# Side-chain changes in a minibinder against a Knr4/Smi1-like protein

The target was a Knr4/Smi1-like domain-containing protein from Bacillales.

Target sequence: MTRFTETNGPLSMEQIEKFESKHGITLPDQYKGFLQEFNGGRPVPKMFKISDEQGPDIVRLFFGIGDMYGNLDENIKIYEDRLPIGFVPIGNDPGGNLICIGTDEEFAGKIYFWDHEEEPEDPDDMSNVYLIANSFSDFLVQMYENPYT

Starting binder: SPKPDLFAIIEKAPKELIEILKMPLPEAKEEYDKMIRRNYAEVMTQKQLDEIVEDMKELLELKALQ

Predicted starting complex, target first:
């Protein structure tokens, strides 16, 4: 089962709904459940596969709502004109890449890896984007421990 | 002033990171450690710096085994 360290405490649904209204988004229910209970943090286990070709990566931090280091509001603002429409940055890796959750249309609820070193001129090109899970819960369950430790 | 974000700071030095990732494993780990601490010492706690450096060193070892 996925555990979390460095969490930022529980949130009320009211706090989450205010955040959604502030940004004009509707977050997937499974991800809101995570925010409600943990409000960000470091997952254990933390490894995932981007794709067969790209290989393994690790989640450094899932962002939270608030003023903490690695917060959702700052990351949404920093990346607002660089991510595909309907993408919300929800975490990062050690290399500066993003874990994103889709909020709109065919992307809703899905989890993506966004490679900052391959960023296209048009964000909606999505050539640097990899589907890594069909839901937030599936993403947490698929993560694994380093097999060589 | 706005709080710096690790993503934004790393992104401002993409060529440096790319060159580090091409190095032999022991050198890549040391140079990443130096780059992160040099660029983020004033905006991250020592614990945060240690954690991101440890995470990257682990990732580099994993990629070398694949």
């Amino acid at each position: 089962m996925t555990r979390f360290t460095e969490t930022n405490g529980p949130l009320s649904m009211e706090q989450i709904e205010k955040f959604e209204s502030k940004h004009g988004i509707t977050l997937p229910d499974q991800y809101k459940g995570f925010l409600q209970e943990f409000n960000g943090g470091r997952p254990v286990p933390k490894m995932f596969k981007i794709s067969d070709e790209q290989g393994p990566d690790i989640v450094r931090l899932f962002f939270g709502i608030g003023d903490m280091y690695g917060n959702l509001d700052e990351n949404i603002k920093i990346y607002e004109d660089r991510l595909p429409i309907g993408f919300v940055p929800i975490g990062n890796d050690p290399g500066g890449n993003l874990i994103c959750i889709g909020t709109d249309e065919e992307f809703a609820g899905k989890i993506y890896f966004w490679d900052h070193e391959e960023e296209p001129e048009d964000p909606d090109d999505m050539s640097n984007v990899y589907l890594i899970a069909n839901s937030f819960s599936d993403f947490l369950v698929q993560m694994y421990e380093n097999p060589y430790t | 002033s706005p709080k710096p974000d690790l993503f934004a700071i790393i992104e401002k030095a993409p060529k440096e990171l790319i060159e580090i990732l091409k190095m032999p494993l022991p050198e890549a780990k040391e140079e990443y450690d130096k780059m992160i601490r040099r660029n983020y010492a004033e905006v991250m706690t020592q614990k945060q710096l240690d954690e991101i450096v440890e995470d990257m060193k682990e990732l580099l070892e994993l990629k070398a085994l694949q």

All structures and binding outcomes were computed, with no experimental measurements behind them.

## Lys47→Arg/Asp55→Asn/Leu62→Ala

In helix 3 of the starting binder, the first baseline, Lys47 grazed target Glu6, Asp55 formed salt bridges with target Arg42 and Lys46, and Leu62 lay against target Met47, Asn146 and Tyr148. The mutant complex was predicted to be less tight. No reliable pose emerged. Lost charge pairing and lost nonpolar bulk were both plausible causes.

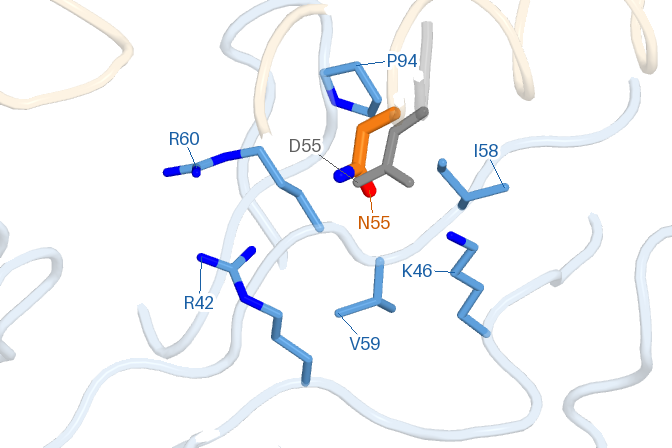
Asp55→Asn, with the old side chain gray, the new one orange, and target residues including Arg42 and Lys46 blue. Only one of the repeated predictions is pictured each time, with dashes for its possible hydrogen bonds; only those that persist from model to model count as bonds in the text.

## Leu62→Arg

Leu62, resting on target Met47, Asn146 and Tyr148, was next changed alone. The predicted effect on binding was a large reduction. The binder could not be placed with confidence, but this largely nonpolar patch probably accommodated a charge poorly.

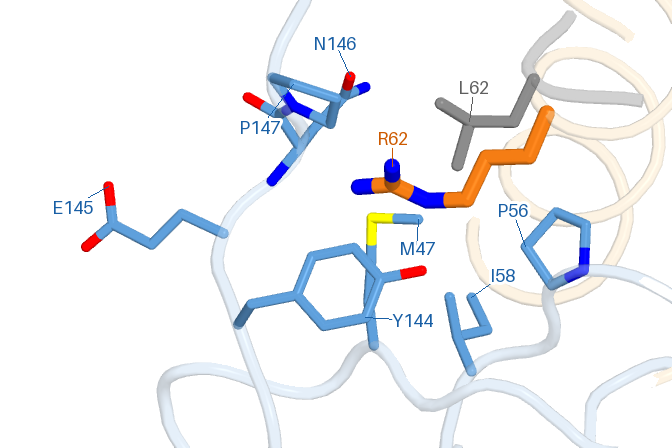
Leu62→Arg laid onto the earlier pose, near target Met47, Pro56 and Asn146.

## Leu6→Phe

Leu6, in helix 1, had no lasting contact with the target. Carrying phenylalanine there, the binder was expected to bind like the baseline. The ring likewise found no steady partner, although neighboring Phe7 gained contact with target Arg60.

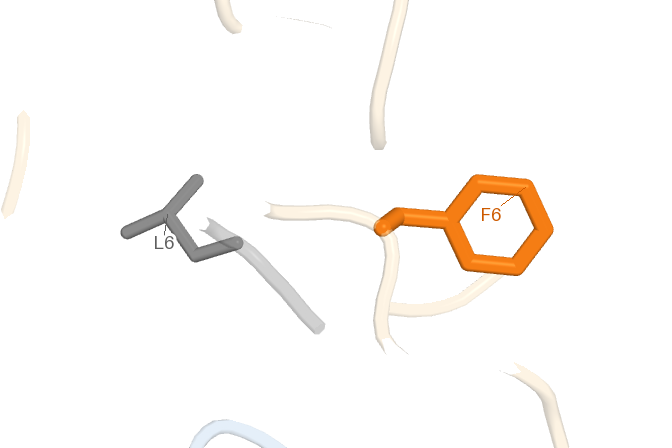
Leu6→Phe, with no target residue close enough to draw.

## Lys3→Gln

Lys3, in the binder's opening loop, leaned on target Glu74. Under Lys3→Gln, modelled binding was essentially unaffected. Glutamine only brushed target Tyr69 and Glu74, suggesting that the lysine contact had contributed little.

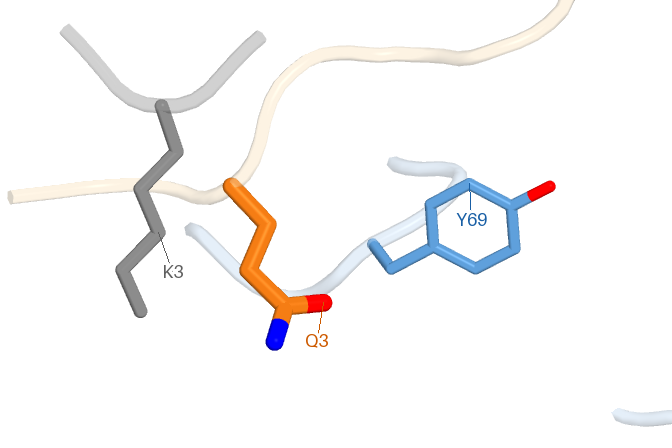
Lys3→Gln beside target Tyr69.

## Phe7→Lys/Met44→Gln/Met56→Gly

Phe7 in helix 1 touched target Tyr79, loop residue Met44 touched target Tyr69, and Met56 in helix 3 touched target Pro94. Once all three were changed, the predicted interaction was severely undermined. No dependable pose resulted. Glycine may have destabilized the helix while removing packing, but no single change could be blamed.

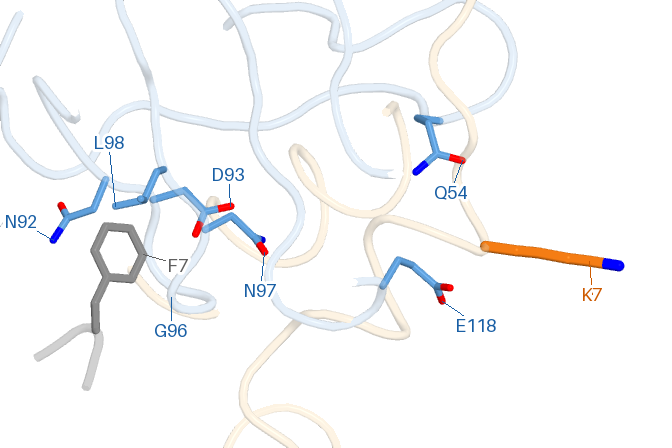
Phe7→Lys laid onto the earlier pose, near target Asn92, Gly96 and Leu98.

## Lys3→Asn

Lys3, against target Glu74, was replaced with a shorter amide. Computed affinity was maintained at about the baseline level. Asn3 hydrogen-bonded to the backbone of target Asp67, and binder Ile18 reached target Glu117. A bond from a presumably mobile terminus may have been worth little.

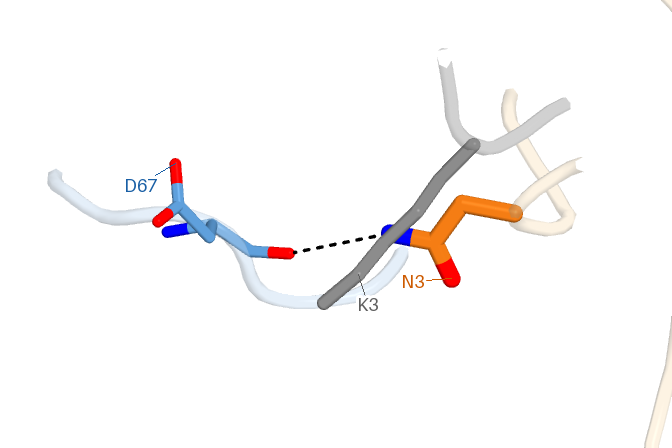
Lys3→Asn beside target Asp67.

## Ile52→Gln

Ile52, in helix 3, rested against target Arg60. The complex with the glutamine mutant was predicted to be far tighter, and this design became the baseline. Gln52 kept the packing and added hydrogen bonds to target Arg60 and the Pro94 backbone. The pose shifted, bringing binder Ile10, Ile18 and Val43 against target Ile78, Glu117 and Tyr69, respectively. An amide, both donor and acceptor, probably satisfied polar groups that isoleucine could only cover.

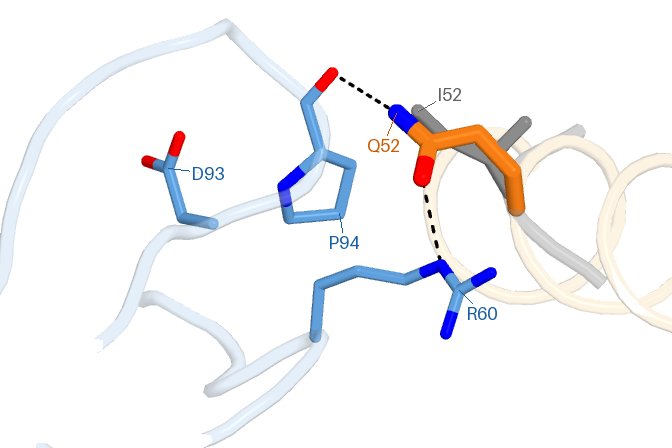
Ile52→Gln with target Arg60, Asp93 and Pro94.

## Leu21→Ser/Asp55→Asn/Leu65→Val

Leu21 in helix 1 skimmed target Glu117. In helix 3, Asp55 paired with target Arg42 and Lys46, and Leu65 met target Tyr148. The computed effect of the three changes was a sharp reduction in binding. The pose was uncertain. Both mutants containing Asp55→Asn had lost ground, hinting that the charge mattered, though neither isolated it.

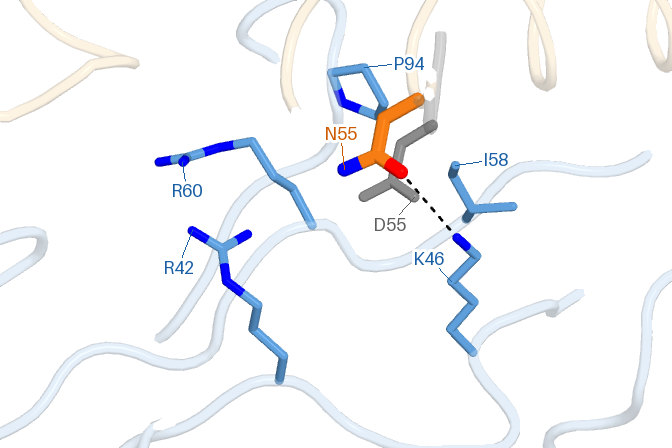
Asp55→Asn with target Arg42, Lys46 and Ile58.

## Gln52→Glu

Gln52 hydrogen-bonded to target Arg60 and the Pro94 backbone. Carrying glutamate instead, the binder was predicted to bind far worse. Glu52 formed salt bridges with target Arg42 and Arg60 but lost the backbone bond, while binder Leu6 and Pro14 lost their packing. The new ion pairs perhaps failed to repay the cost of stripping water from a carboxylate near a backbone carbonyl.

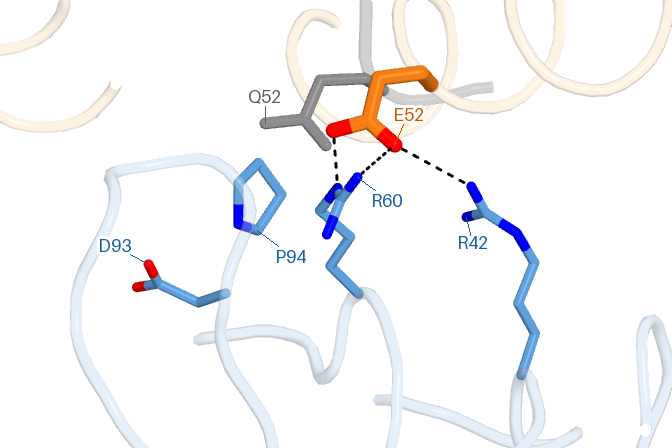
Gln52→Glu with target Arg42, Arg60 and Pro94.

## Glu58→Tyr

Glu58, in helix 3, made a salt bridge with target Lys46 and a hydrogen bond to target Asn146. Under Glu58→Tyr, predicted binding was much worse. The ring lay against target Lys46, Met47, Ile58 and Asn146, but both polar links vanished, as did contacts from binder Val43 and Gln48. Broader packing apparently could not replace them.

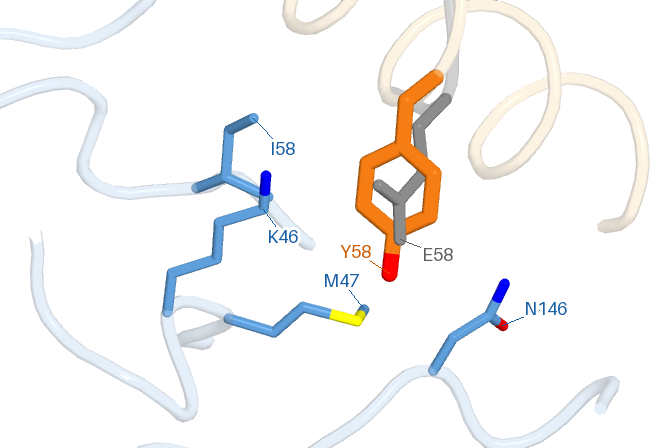
Glu58→Tyr among target Lys46, Met47, Ile58 and Asn146.

## Leu6→Ile/Gln48→Met/Leu62→Ile

Leu6 now touched target Glu74 and Ile78, the Gln48 backbone in helix 3 hydrogen-bonded to target Arg60, and Leu62 met target Met47, Pro56 and Tyr148. Once these changes were made, the modelled interaction was weakened. In a shifted pose, Ile6 left its partners, Met48 met target Tyr69 without the backbone bond, and Ile62 traded target Tyr148 for Asn146. Helix 1's withdrawal from target Ile78 may have contributed.

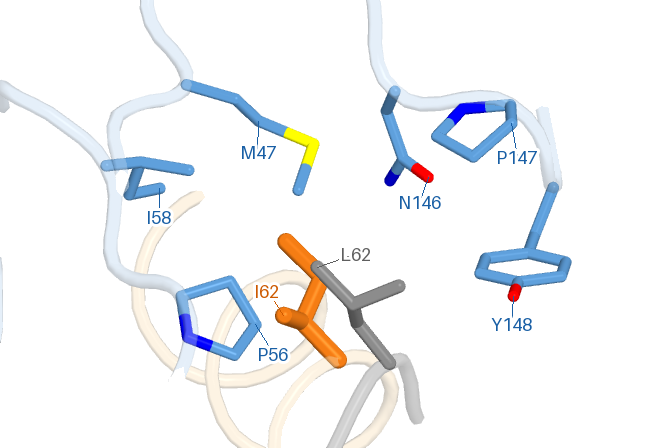
Leu62→Ile with target Met47, Pro56, Asn146 and Tyr148.

## Pro14→Gln

Pro14, in helix 1, sat against target His116. Following Pro14→Gln, predicted affinity increased greatly, and the mutant became the baseline. Gln14 retained that contact and hydrogen-bonded to target Arg82, although some contacts elsewhere lapsed. Either the new bond or relief from proline's backbone constraints could have helped.

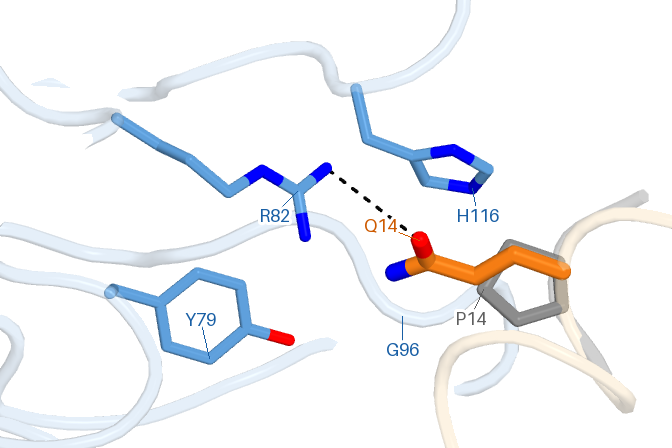
Pro14→Gln with target Tyr79, Arg82 and His116.

## Leu17→Tyr

Leu17, in helix 1, covered target Gly95. The tyrosine mutant's complex was predicted to be about as tight as the baseline's. Tyr17 also reached target Glu117, apparently to little benefit, and the baseline stood.

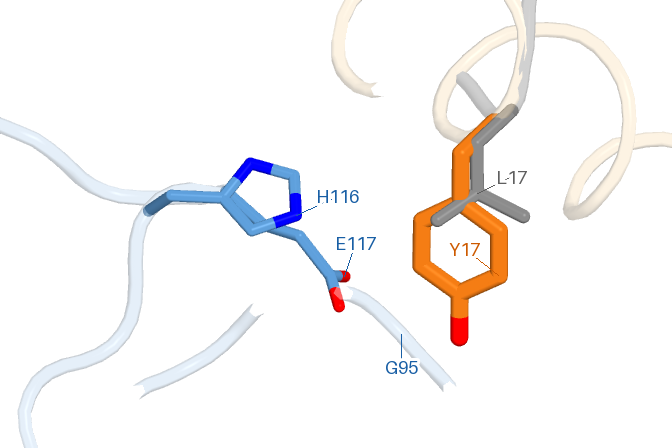
Leu17→Tyr with target Gly95, His116 and Glu117.

## Gln14→Ser

Gln14 hydrogen-bonded to target Arg82 and touched target His116. The computed effect of serine here was roughly neutral. Ser14 lost the bond and scarcely reached the histidine, and binder Gln52 lost its bond to target Pro94, while binder Asp55 and Lys63 regained contacts. Removing proline therefore seemed a better explanation of the earlier gain than bonding to target Arg82.

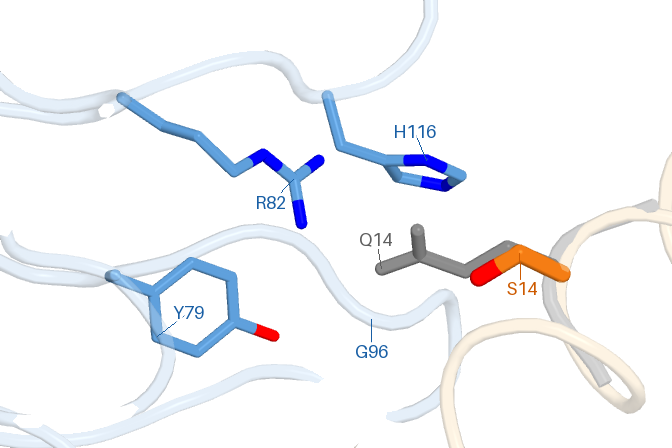
Gln14→Ser with target Arg82 and His116.

## Gln52→Phe

In the baseline, Gln52 still linked target Arg60 and Pro94. Carrying phenylalanine there, the binder was expected to bind worse. The ring contacted target Arg60 and Tyr69 without hydrogen bonds, and binder Lys47 and Gln48 lost polar links. With isoleucine and glutamate also inferior, the site appeared to prefer a neutral, polar side chain.

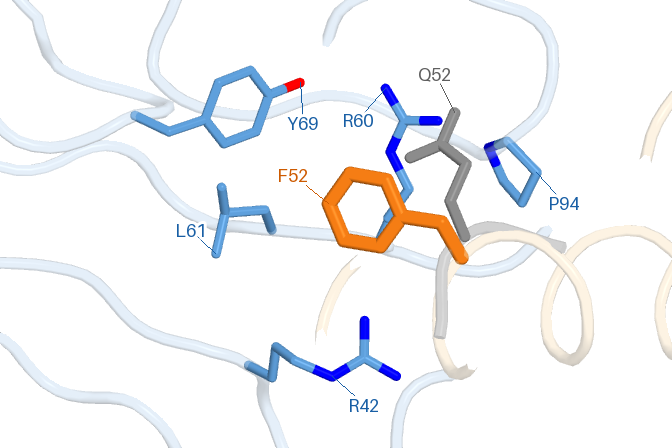
Gln52→Phe with target Arg60, Tyr69 and Pro94.

## Leu21→Arg

Leu21 made only glancing contact with target Glu117. Under Leu21→Arg, predicted binding was practically unchanged. Arg21 formed a salt bridge with that glutamate, but competition from water at the interface's edge may have cancelled its value.

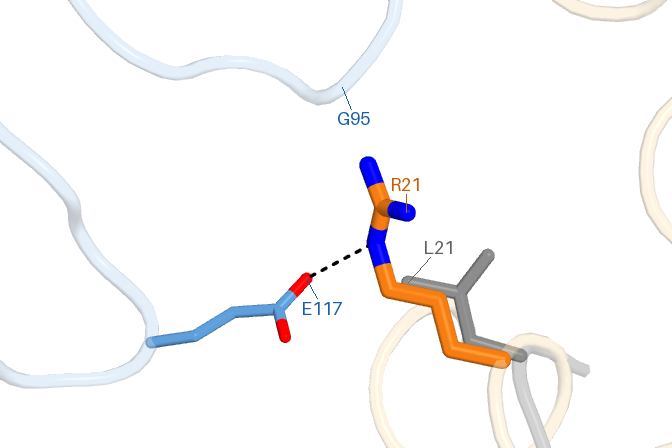
Leu21→Arg with target Gly95 and Glu117.

## Gln46→Glu

Gln46, in helix 3, had no persistent target partner. Once it became glutamate, the computed interaction was preserved. Glu46 also stayed clear of the target, which probably explained the tolerance.

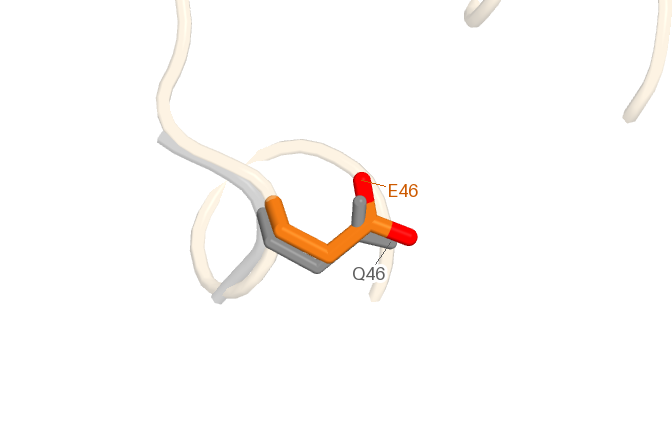
Gln46→Glu, with no target residue near enough to show.

## Phe7→Lys/Leu17→Tyr/Lys63→Arg

Phe7 lay on target Ile78, Leu17 covered target Gly95, and Lys63 in helix 3 grazed target Gln54 and Pro56. Following the three changes, predicted affinity increased, and all were kept. Lys7 and Tyr17 preserved their predecessors' contacts, while Arg63 hydrogen-bonded to the target's Pro56 backbone and paired with its Asp57. Binder Ile18 gained packing against target His116 and Glu117. Since Leu17→Tyr alone had been neutral, the arginine was a plausible contributor, but its effect was never isolated.

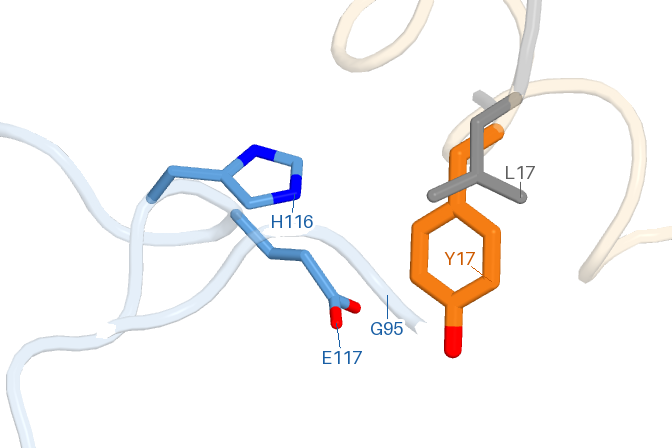
Leu17→Tyr near target Gly95, His116 and Glu117.

## The resulting binder and the target's preferences

The best design combined Phe7→Lys/Pro14→Gln/Leu17→Tyr/Ile52→Gln/Lys63→Arg. It had a confidently modelled interface and was predicted to bind far better than the start.

Final binder: SPKPDLKAIIEKAQKEYIEILKMPLPEAKEEYDKMIRRNYAEVMTQKQLDEQVEDMKELLELRALQ

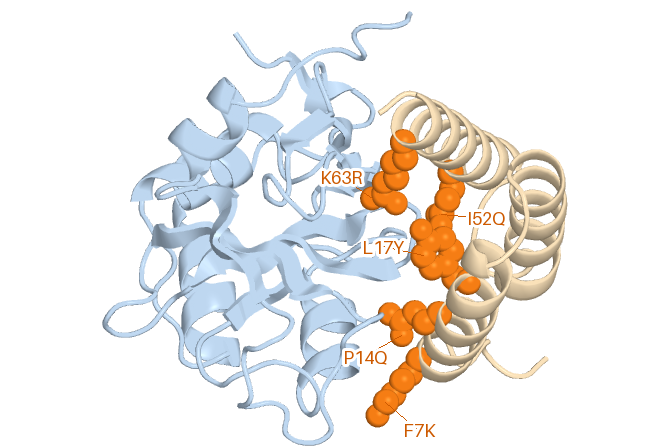
The final complex, with the target pale blue, the binder pale orange, and side chains differing from the start as orange spheres.

The predictions favored an interface carried chiefly by binder helix 3. Position 52 did best with a neutral amide beside target Arg60 and Pro94. An acid at 58, and probably at 55, suited the target's basic Lys46 and Arg42 region, and leucine at 62 suited the patch around target Met47 and Tyr148. Arginine at 63 may have added to this.

In helix 1, the predictions favored glutamine or serine over proline at 14, and possibly packing by Leu6 and Ile10 against target Ile78. Single changes at binder positions 3, 6, 17, 21 and 46 made little difference. The choices to avoid were acidic or hydrophobic residues at 52, tyrosine at 58 and arginine at 62. An added salt bridge did not by itself ensure tighter predicted binding.